The surface covered by the binder was almost entirely helical, a patch where leucines, alanines and a phenylalanine lay among charged arginines and aspartates. It belonged to an Hpt domain-containing protein from Burkholderia, and the binder was an antibody Fv with a heavy and a light chain.

Target sequence: MPRNISTLRPVPSDGRAQQVTDVVDAFRRLRGSVMRFIRVFSAATDDTLSALSLRDLLARLARDARAARFTRLSDLERAIGLARGLERTRDDVFSDAFSNDPAAMRDAVAALERVDVLLVGLCVEHVIERHTPASHPESAALC

Starting design: VH: QITLKESGPTLVKPTQTLTLTCTFSGFSLTELYAGVSWIRQPPGKALEWLASIGYDGIGDYNPSLKSRLTVTKDTSKNQVVLTMTNMDPVDTATYYCARVRGGSFDYWGQGTLVTVSS VL: DIQMTQSPSSLSTSVGDRVTITCRASQDIRNDLAWYQQKPGKAPKLLIYDASTLQSGVASRFSGSGSGTDFTFTISSLQPEDVATYFCQQYKRPPATFGQGTKLEIK

In silico complex, binder last:
Amino acid sequence: MPRNISTLRPVPSDGRAQQVTDVVDAFRRLRGSVMRFIRVFSAATDDTLSALSLRDLLARLARDARAARFTRLSDLERAIGLARGLERTRDDVFSDAFSNDPAAMRDAVAALERVDVLLVGLCVEHVIERHTPASHPESAALC
Amino acid sequence: QITLKESGPTLVKPTQTLTLTCTFSGFSLTELYAGVSWIRQPPGKALEWLASIGYDGIGDYNPSLKSRLTVTKDTSKNQVVLTMTNMDPVDTATYYCARVRGGSFDYWGQGTLVTVSS
Amino acid sequence: DIQMTQSPSSLSTSVGDRVTITCRASQDIRNDLAWYQQKPGKAPKLLIYDASTLQSGVASRFSGSGSGTDFTFTISSLQPEDVATYFCQQYKRPPATFGQGTKLEIK
């Protein structure tokens, strides 16, 4: 099928733009989950947390969870370690090598989402332990 | 050059646990964007995905078999190990390991036929 | 689980003919579809990924098209070495699932 005249220039196509957007969105969701988890332990403001890098957010989460005697601290520290390894995906998505590798972009999204699920699960479990069982549906919203 | 090779027993008895090892070269599971999957094929039947593992060490499993499967890695040896419990004659198949990237399987081992019989 | 249905189940045709195999997904998988070739006693070989992208080193007579639920695999001019079984595979959602295969033979 011949290409539409609007695509005459060698453009990385809408597909690449969507893949970049998917990685950025997954990264943003992970940051949001980490920020919400921190707020379960402390009265930090969104303005304060939004200024921090993912690395600094993860360090803050580890510190606050330790101070709160979080019961699954070793699992949380493992999830934090995985999340630290993913920080580079934010910059990788704009590299030339990555832009020509849609499989890497898909795998990056999947990795970010898996760690997000781990962190949210730990957060929800903690919130449920601190509230009555009747509040379980509202507990997931806090995370 | 990327290569993968399956090793392990070719005959197991019903109820026994199967352990298969995939030894690969040309890539590493320290790389963020690559993984290893196990796929099986009963004689004359379709391929069935079993499990995958990548950089993060988190196993993904086919839900229909999840209670019987464990996948682990040894990054220093470039090995991935599949364990499947409670083997049954219906599990007779050729077992492959393959590199997975983005969800498709771009390099495959030669496969190993595992026969489950008394 | 997303079911993948291939047709035809077998096909016998002549060298030089155009071959078309179809694959239908039970739900929308966008372009998260791969095609594999498997010769008797051998492992599958990836030919096409993302519905239409040729894997490196694969002959240009192989092509794929489609999106959503309906996909087509084409061999533009059948060669003797193309005798094999061909499978589609979706990777939109775990578990990864495969079509039942199309056995291609030469008359």

Every structure and outcome here came from computation, not experiment. Residues are numbered sequentially along each chain, without an antibody numbering scheme.

In the starting model, heavy Leu32 and Tyr33 rested on a largely nonpolar area that included target Leu86, Phe98 and Ala108. The CDR-H2 loop gathered around target Arg114, CDR-H3 followed the stretch from target Asp101 to Asp107, and the light chain met target Arg106.

The first variant, light Y91W, enlarged a CDR-L3 tyrosine that lay against target Arg106. It scored far below the starting design. No reliable pose emerged, so the cause was uncertain, but the larger indole may not have fitted the tyrosine's space.

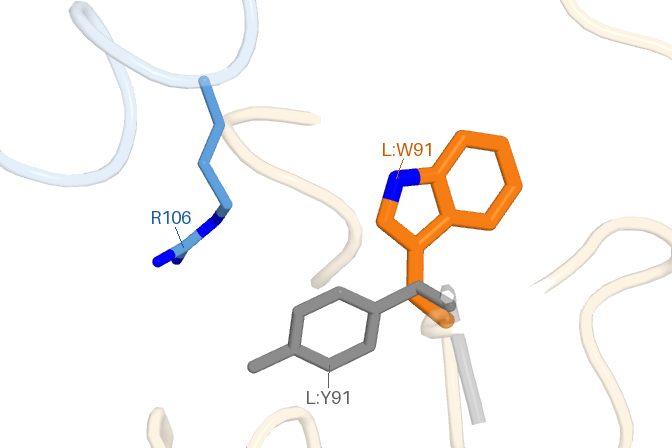
Light Y91W beside target Arg106, with the old side chain in gray, the new one in orange and the target in blue. Dashes in these pictures mark polar contacts in a single prediction; the text follows the consensus of the predictions, so the two can differ.

Heavy D60Q replaced a CDR-H2 aspartate that formed a salt bridge with target Arg114. The variant ranked better and became the running best. Gln60 packed against that arginine, while elsewhere light Arg30 gained contact with target Gln18 and a salt bridge to target Asp22, and heavy Tyr33 lost a hydrogen bond to target Asp92. With heavy Asp56 already paired to the arginine, a second acid was perhaps unnecessary, though the gain could also have come from the distant changes.

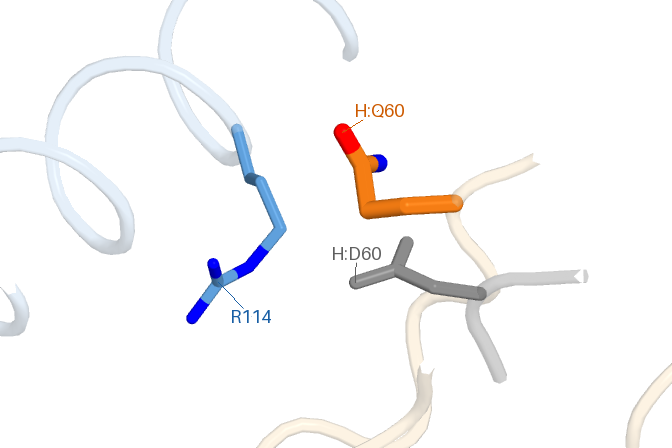
Heavy D60Q next to target Arg114.

In CDR-H3, heavy R101K exchanged one positive residue for another, where the arginine had paired with target Asp101 and touched target Ala103. The mutation was predicted to be strongly deleterious, and the binder could not be placed with confidence. Charge alone was apparently insufficient, perhaps because lysine lacks the reach and the flat array of hydrogen-bond donors that arginine offers.

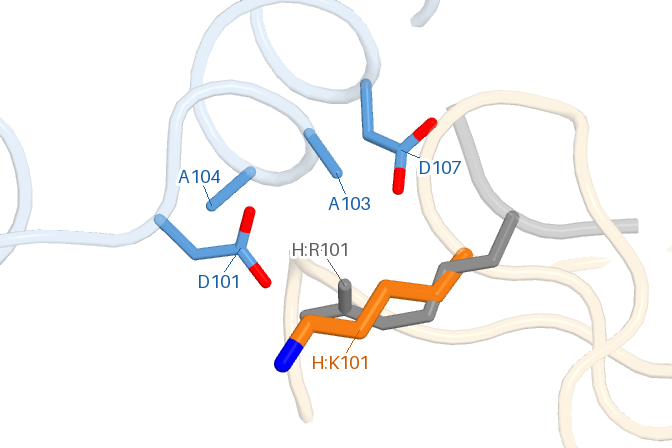
Heavy R101K with target Asp101, Ala103, Ala104 and Asp107.

Heavy G102S added a small side chain to the neighbouring glycine, whose backbone hydrogen-bonded to target Asp107. This variant came out far behind in the prediction. Its pose was unresolved, but glycine permits close approaches and unusual backbone angles, and serine may have hindered either.

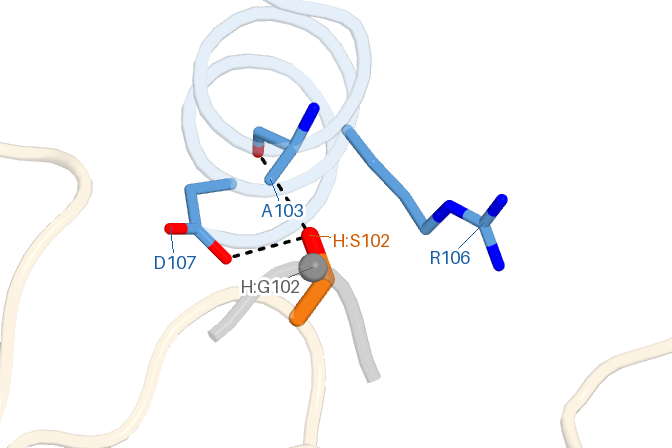
Heavy G102S near target Ala103, Arg106 and Asp107.

Heavy D56N neutralized the CDR-H2 aspartate that touched target Leu82 and formed a salt bridge with target Arg114. It ranked far worse than the running best and yielded no dependable complex. Because asparagine is nearly the same shape as aspartate, the missing charge was the likeliest cause.

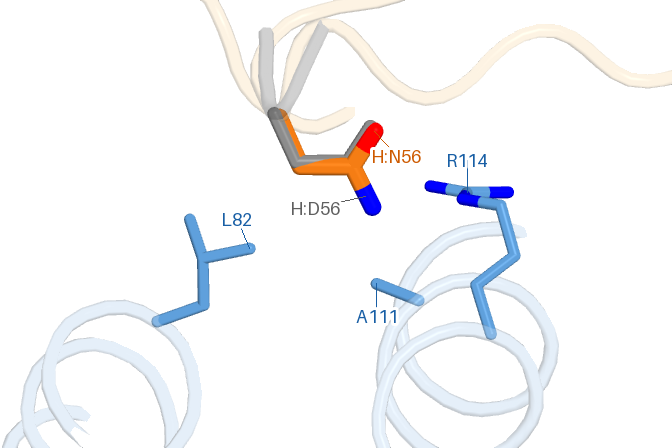
Heavy D56N laid onto the earlier design's pose, with target Leu82, Ala111 and Arg114.

Heavy Q60R put a positive charge where glutamine had leaned on target Arg114. By the score, the result was greatly inferior. The model settled on no clear arrangement, plausibly because the two arginines repelled each other.

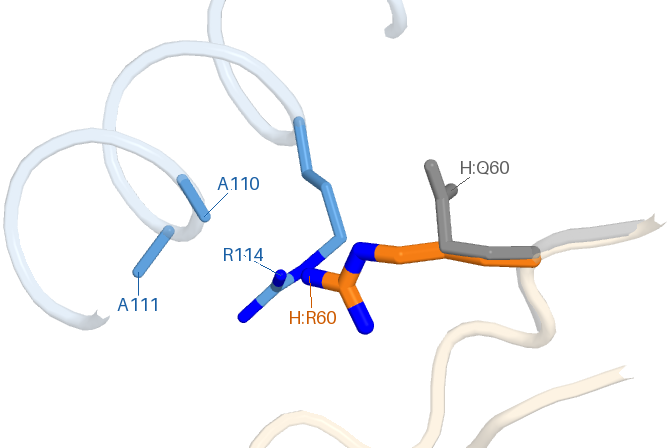
Heavy Q60R overlaid on the earlier pose, with target Ala110, Ala111 and Arg114.

In CDR-L1, light R30H replaced the arginine that touched target Gln18 and paired with target Asp22. The variant scored far below the running best. With no trustworthy pose, this result alone could not separate the cost of removing arginine from that of introducing histidine.

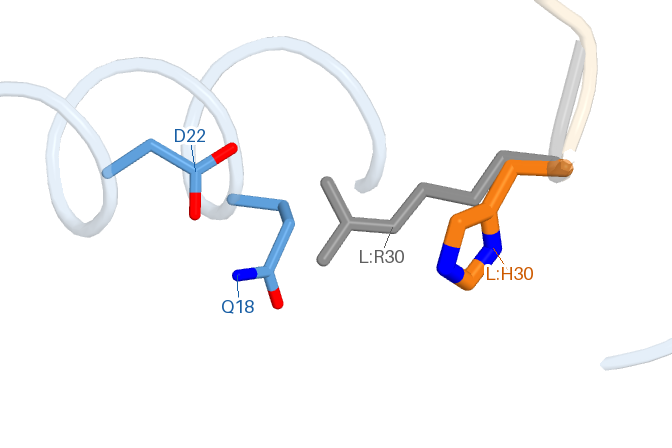
Light R30H placed on the earlier pose, beside target Gln18 and Asp22.

Heavy Q60H substituted a ring for the glutamine lying against target Arg114. It was predicted to be highly deleterious and left the binder's placement uncertain. Histidine is mostly uncharged at neutral pH, so its rigid shape seemed a likelier problem than repulsion.

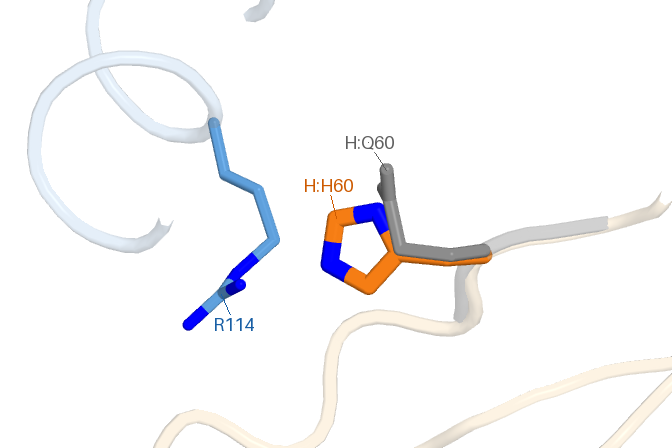
Heavy Q60H superimposed on the earlier pose, next to target Arg114.

Light D32W exchanged a CDR-L1 aspartate, salt-bridged to target Arg106, for tryptophan. This variant came out ahead in the prediction, and the mutation joined heavy D60Q in the running best. Trp32 packed against the arginine, which also gained a hydrogen bond from the backbone of heavy Gly102. Nonpolar contact probably served better here than another acid, since light D50 was already positioned to supply a counter-charge.

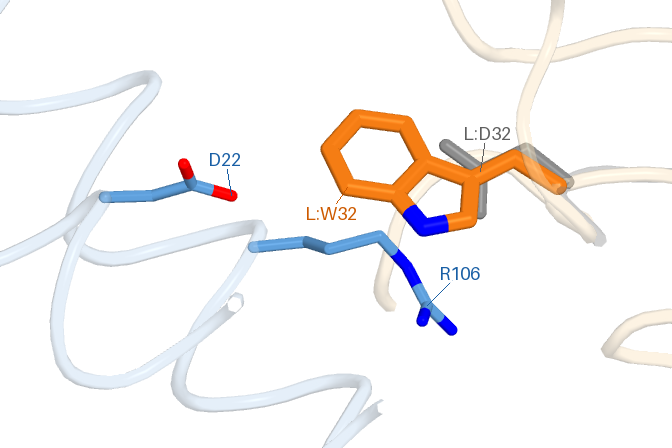
Light D32W with target Asp22 and Arg106.

Heavy G54F placed an aromatic ring at a CDR-H2 glycine that had made no consistent contact with the target. It scored above the running best and was carried forward with the two earlier mutations. Phe54 lay against target Arg114, while heavy Tyr33 gained contact with target Ala111 and heavy Ile58 with target Leu82. The ring likely filled unused space, and an aromatic face is a favorable partner for arginine's flat, positive end.

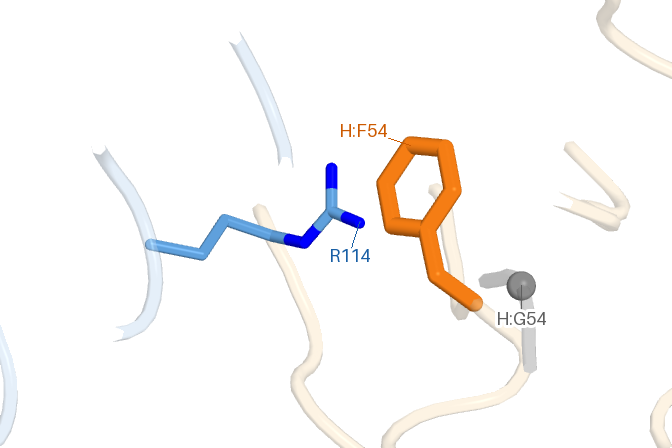
Heavy G54F beside target Arg114.

Heavy G102E introduced an acid at the glycine whose backbone now hydrogen-bonded to both target Arg106 and Asp107. The variant ranked far worse, with no convincing pose. Glutamate might have been repelled by the aspartate, but the serine result suggested a more basic difficulty with any side chain.

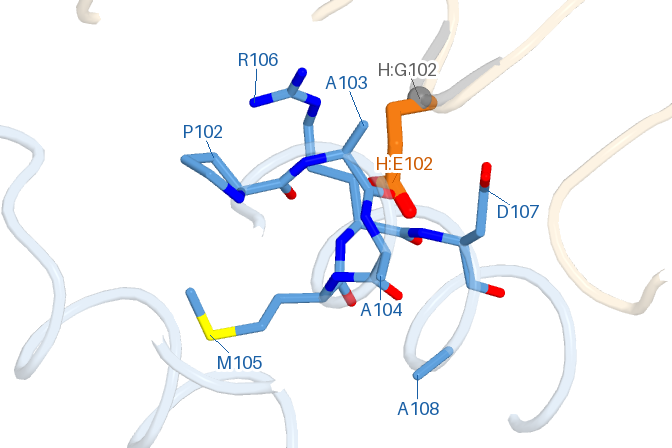
Heavy G102E laid onto the earlier pose, with target residues Pro102 through Ala108.

Heavy G102F gave that same hydrogen-bonding glycine a large nonpolar group. It was far inferior by the score, and its complex was poorly defined. Small polar, acidic and aromatic replacements had all fared alike, which pointed to limited room or a backbone shape that required glycine.

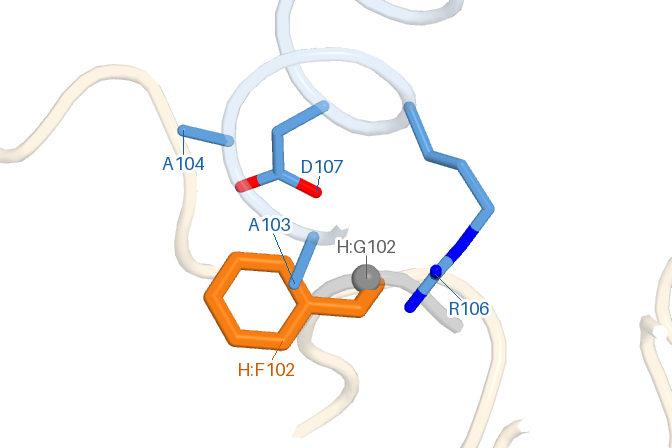
Heavy G102F among target Ala103, Ala104, Arg106 and Asp107.

Light R30S put a short side chain in place of the arginine that reached target Gln18 and Asp22. The mutation was predicted to be neutral, and the running best kept its arginine. Ser30 made no lasting target contact, so the salt bridge appeared dispensable in this design. The earlier setback may therefore have been specific to histidine, although that variant also lacked light Trp32 and heavy Phe54.

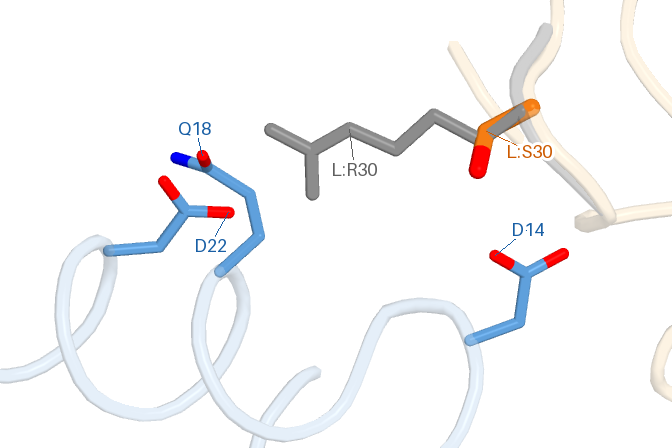
Light R30S with target Asp14, Gln18 and Asp22.

Light W32P replaced the tryptophan resting on target Arg106 with proline. It scored about level with the running best and was not adopted. Pro32 still packed against the arginine, which gained a hydrogen bond from light Asn31 and lost the one from heavy Gly102. An aromatic ring thus seemed unnecessary at this position, where a compact nonpolar residue did about as well.

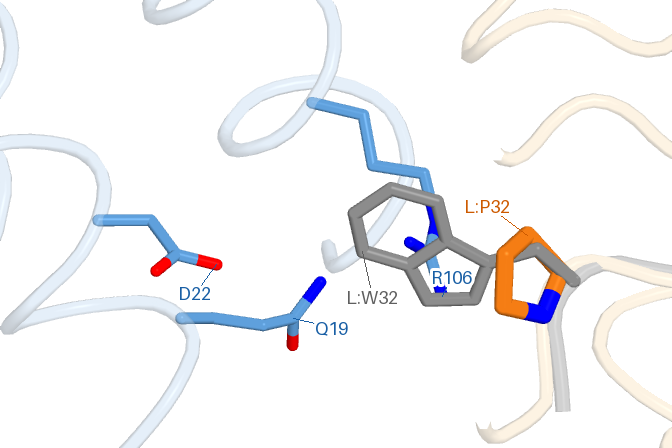
Light W32P near target Gln19, Asp22 and Arg106.

Heavy F54Y added a hydroxyl to the ring lying on target Arg114. The two designs ranked about the same, so phenylalanine stayed. Tyr54 kept the same contact, suggesting that the ring did the work and the hydroxyl added little.

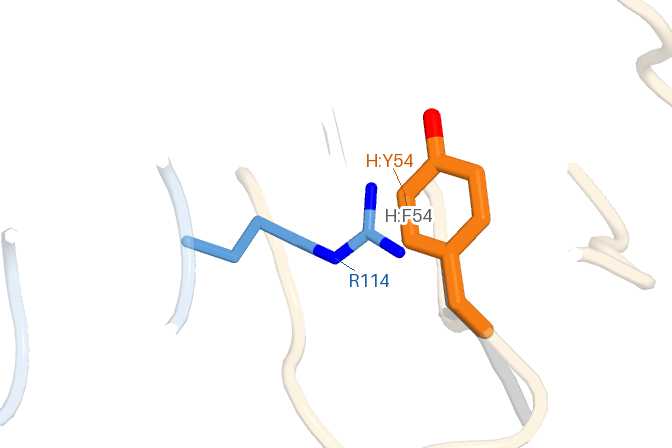
Heavy F54Y next to target Arg114.

Heavy F54R swapped that ring, and its packing against target Arg114, for a positive side chain. The variant fell far behind in the prediction. Arg54 formed a salt bridge with target Asp107 and still touched target Arg114, but this brought like charges close together. Repulsion and the loss of the ring probably outweighed the new pairing.

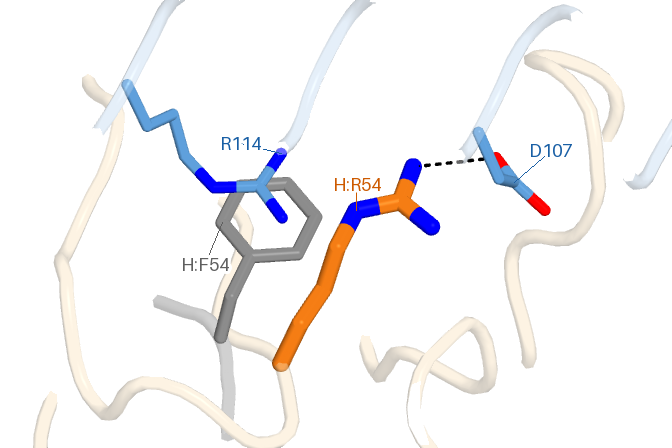
Heavy F54R with target Asp107 and Arg114.

The best design overall was heavy G54F + heavy D60Q + light D32W. It ranked far better than the start, and its interface was predicted with confidence.

Final design: VH: QITLKESGPTLVKPTQTLTLTCTFSGFSLTELYAGVSWIRQPPGKALEWLASIFYDGIGQYNPSLKSRLTVTKDTSKNQVVLTMTNMDPVDTATYYCARVRGGSFDYWGQGTLVTVSS VL: DIQMTQSPSSLSTSVGDRVTITCRASQDIRNWLAWYQQKPGKAPKLLIYDASTLQSGVASRFSGSGSGTDFTFTISSLQPEDVATYFCQQYKRPPATFGQGTKLEIK

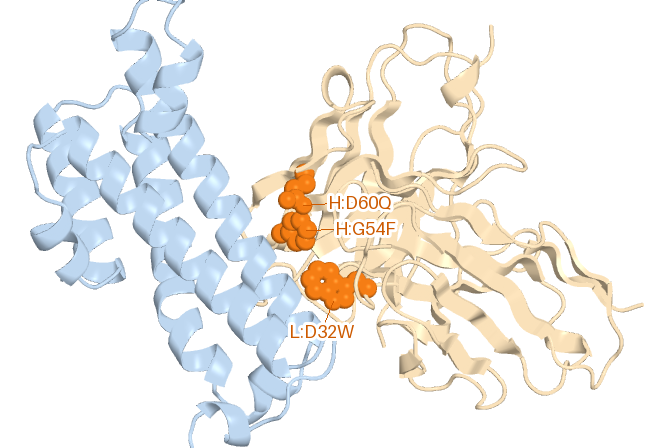
The whole final complex, with the target in pale blue, the binder in pale orange and the side chains that differ from the start as orange spheres.

The predictions favored giving each of the two central target arginines one acidic partner and several uncharged packing neighbours. For target Arg114, that meant an aspartate at heavy 56, phenylalanine or tyrosine at heavy 54 and glutamine at heavy 60, alongside heavy Ile58. For target Arg106, it meant light Asp50, tyrosine at light 91 and tryptophan or proline at light 32. In CDR-H3, they favored heavy Arg101 for its salt bridge to target Asp101 and heavy Gly102 for its backbone hydrogen bonds. Heavy Tyr33 covered the area around target Phe98 and Ala108, although it was never varied, and neither were heavy Ile58 and light Asp50.

The predictions disfavored positive charge beside target Arg114, neutralizing heavy Asp56, lysine at heavy 101, every side chain tried at heavy 102 and tryptophan at light 91. Histidine fared badly at both heavy 60 and light 30, though the latter position accepted either arginine or serine.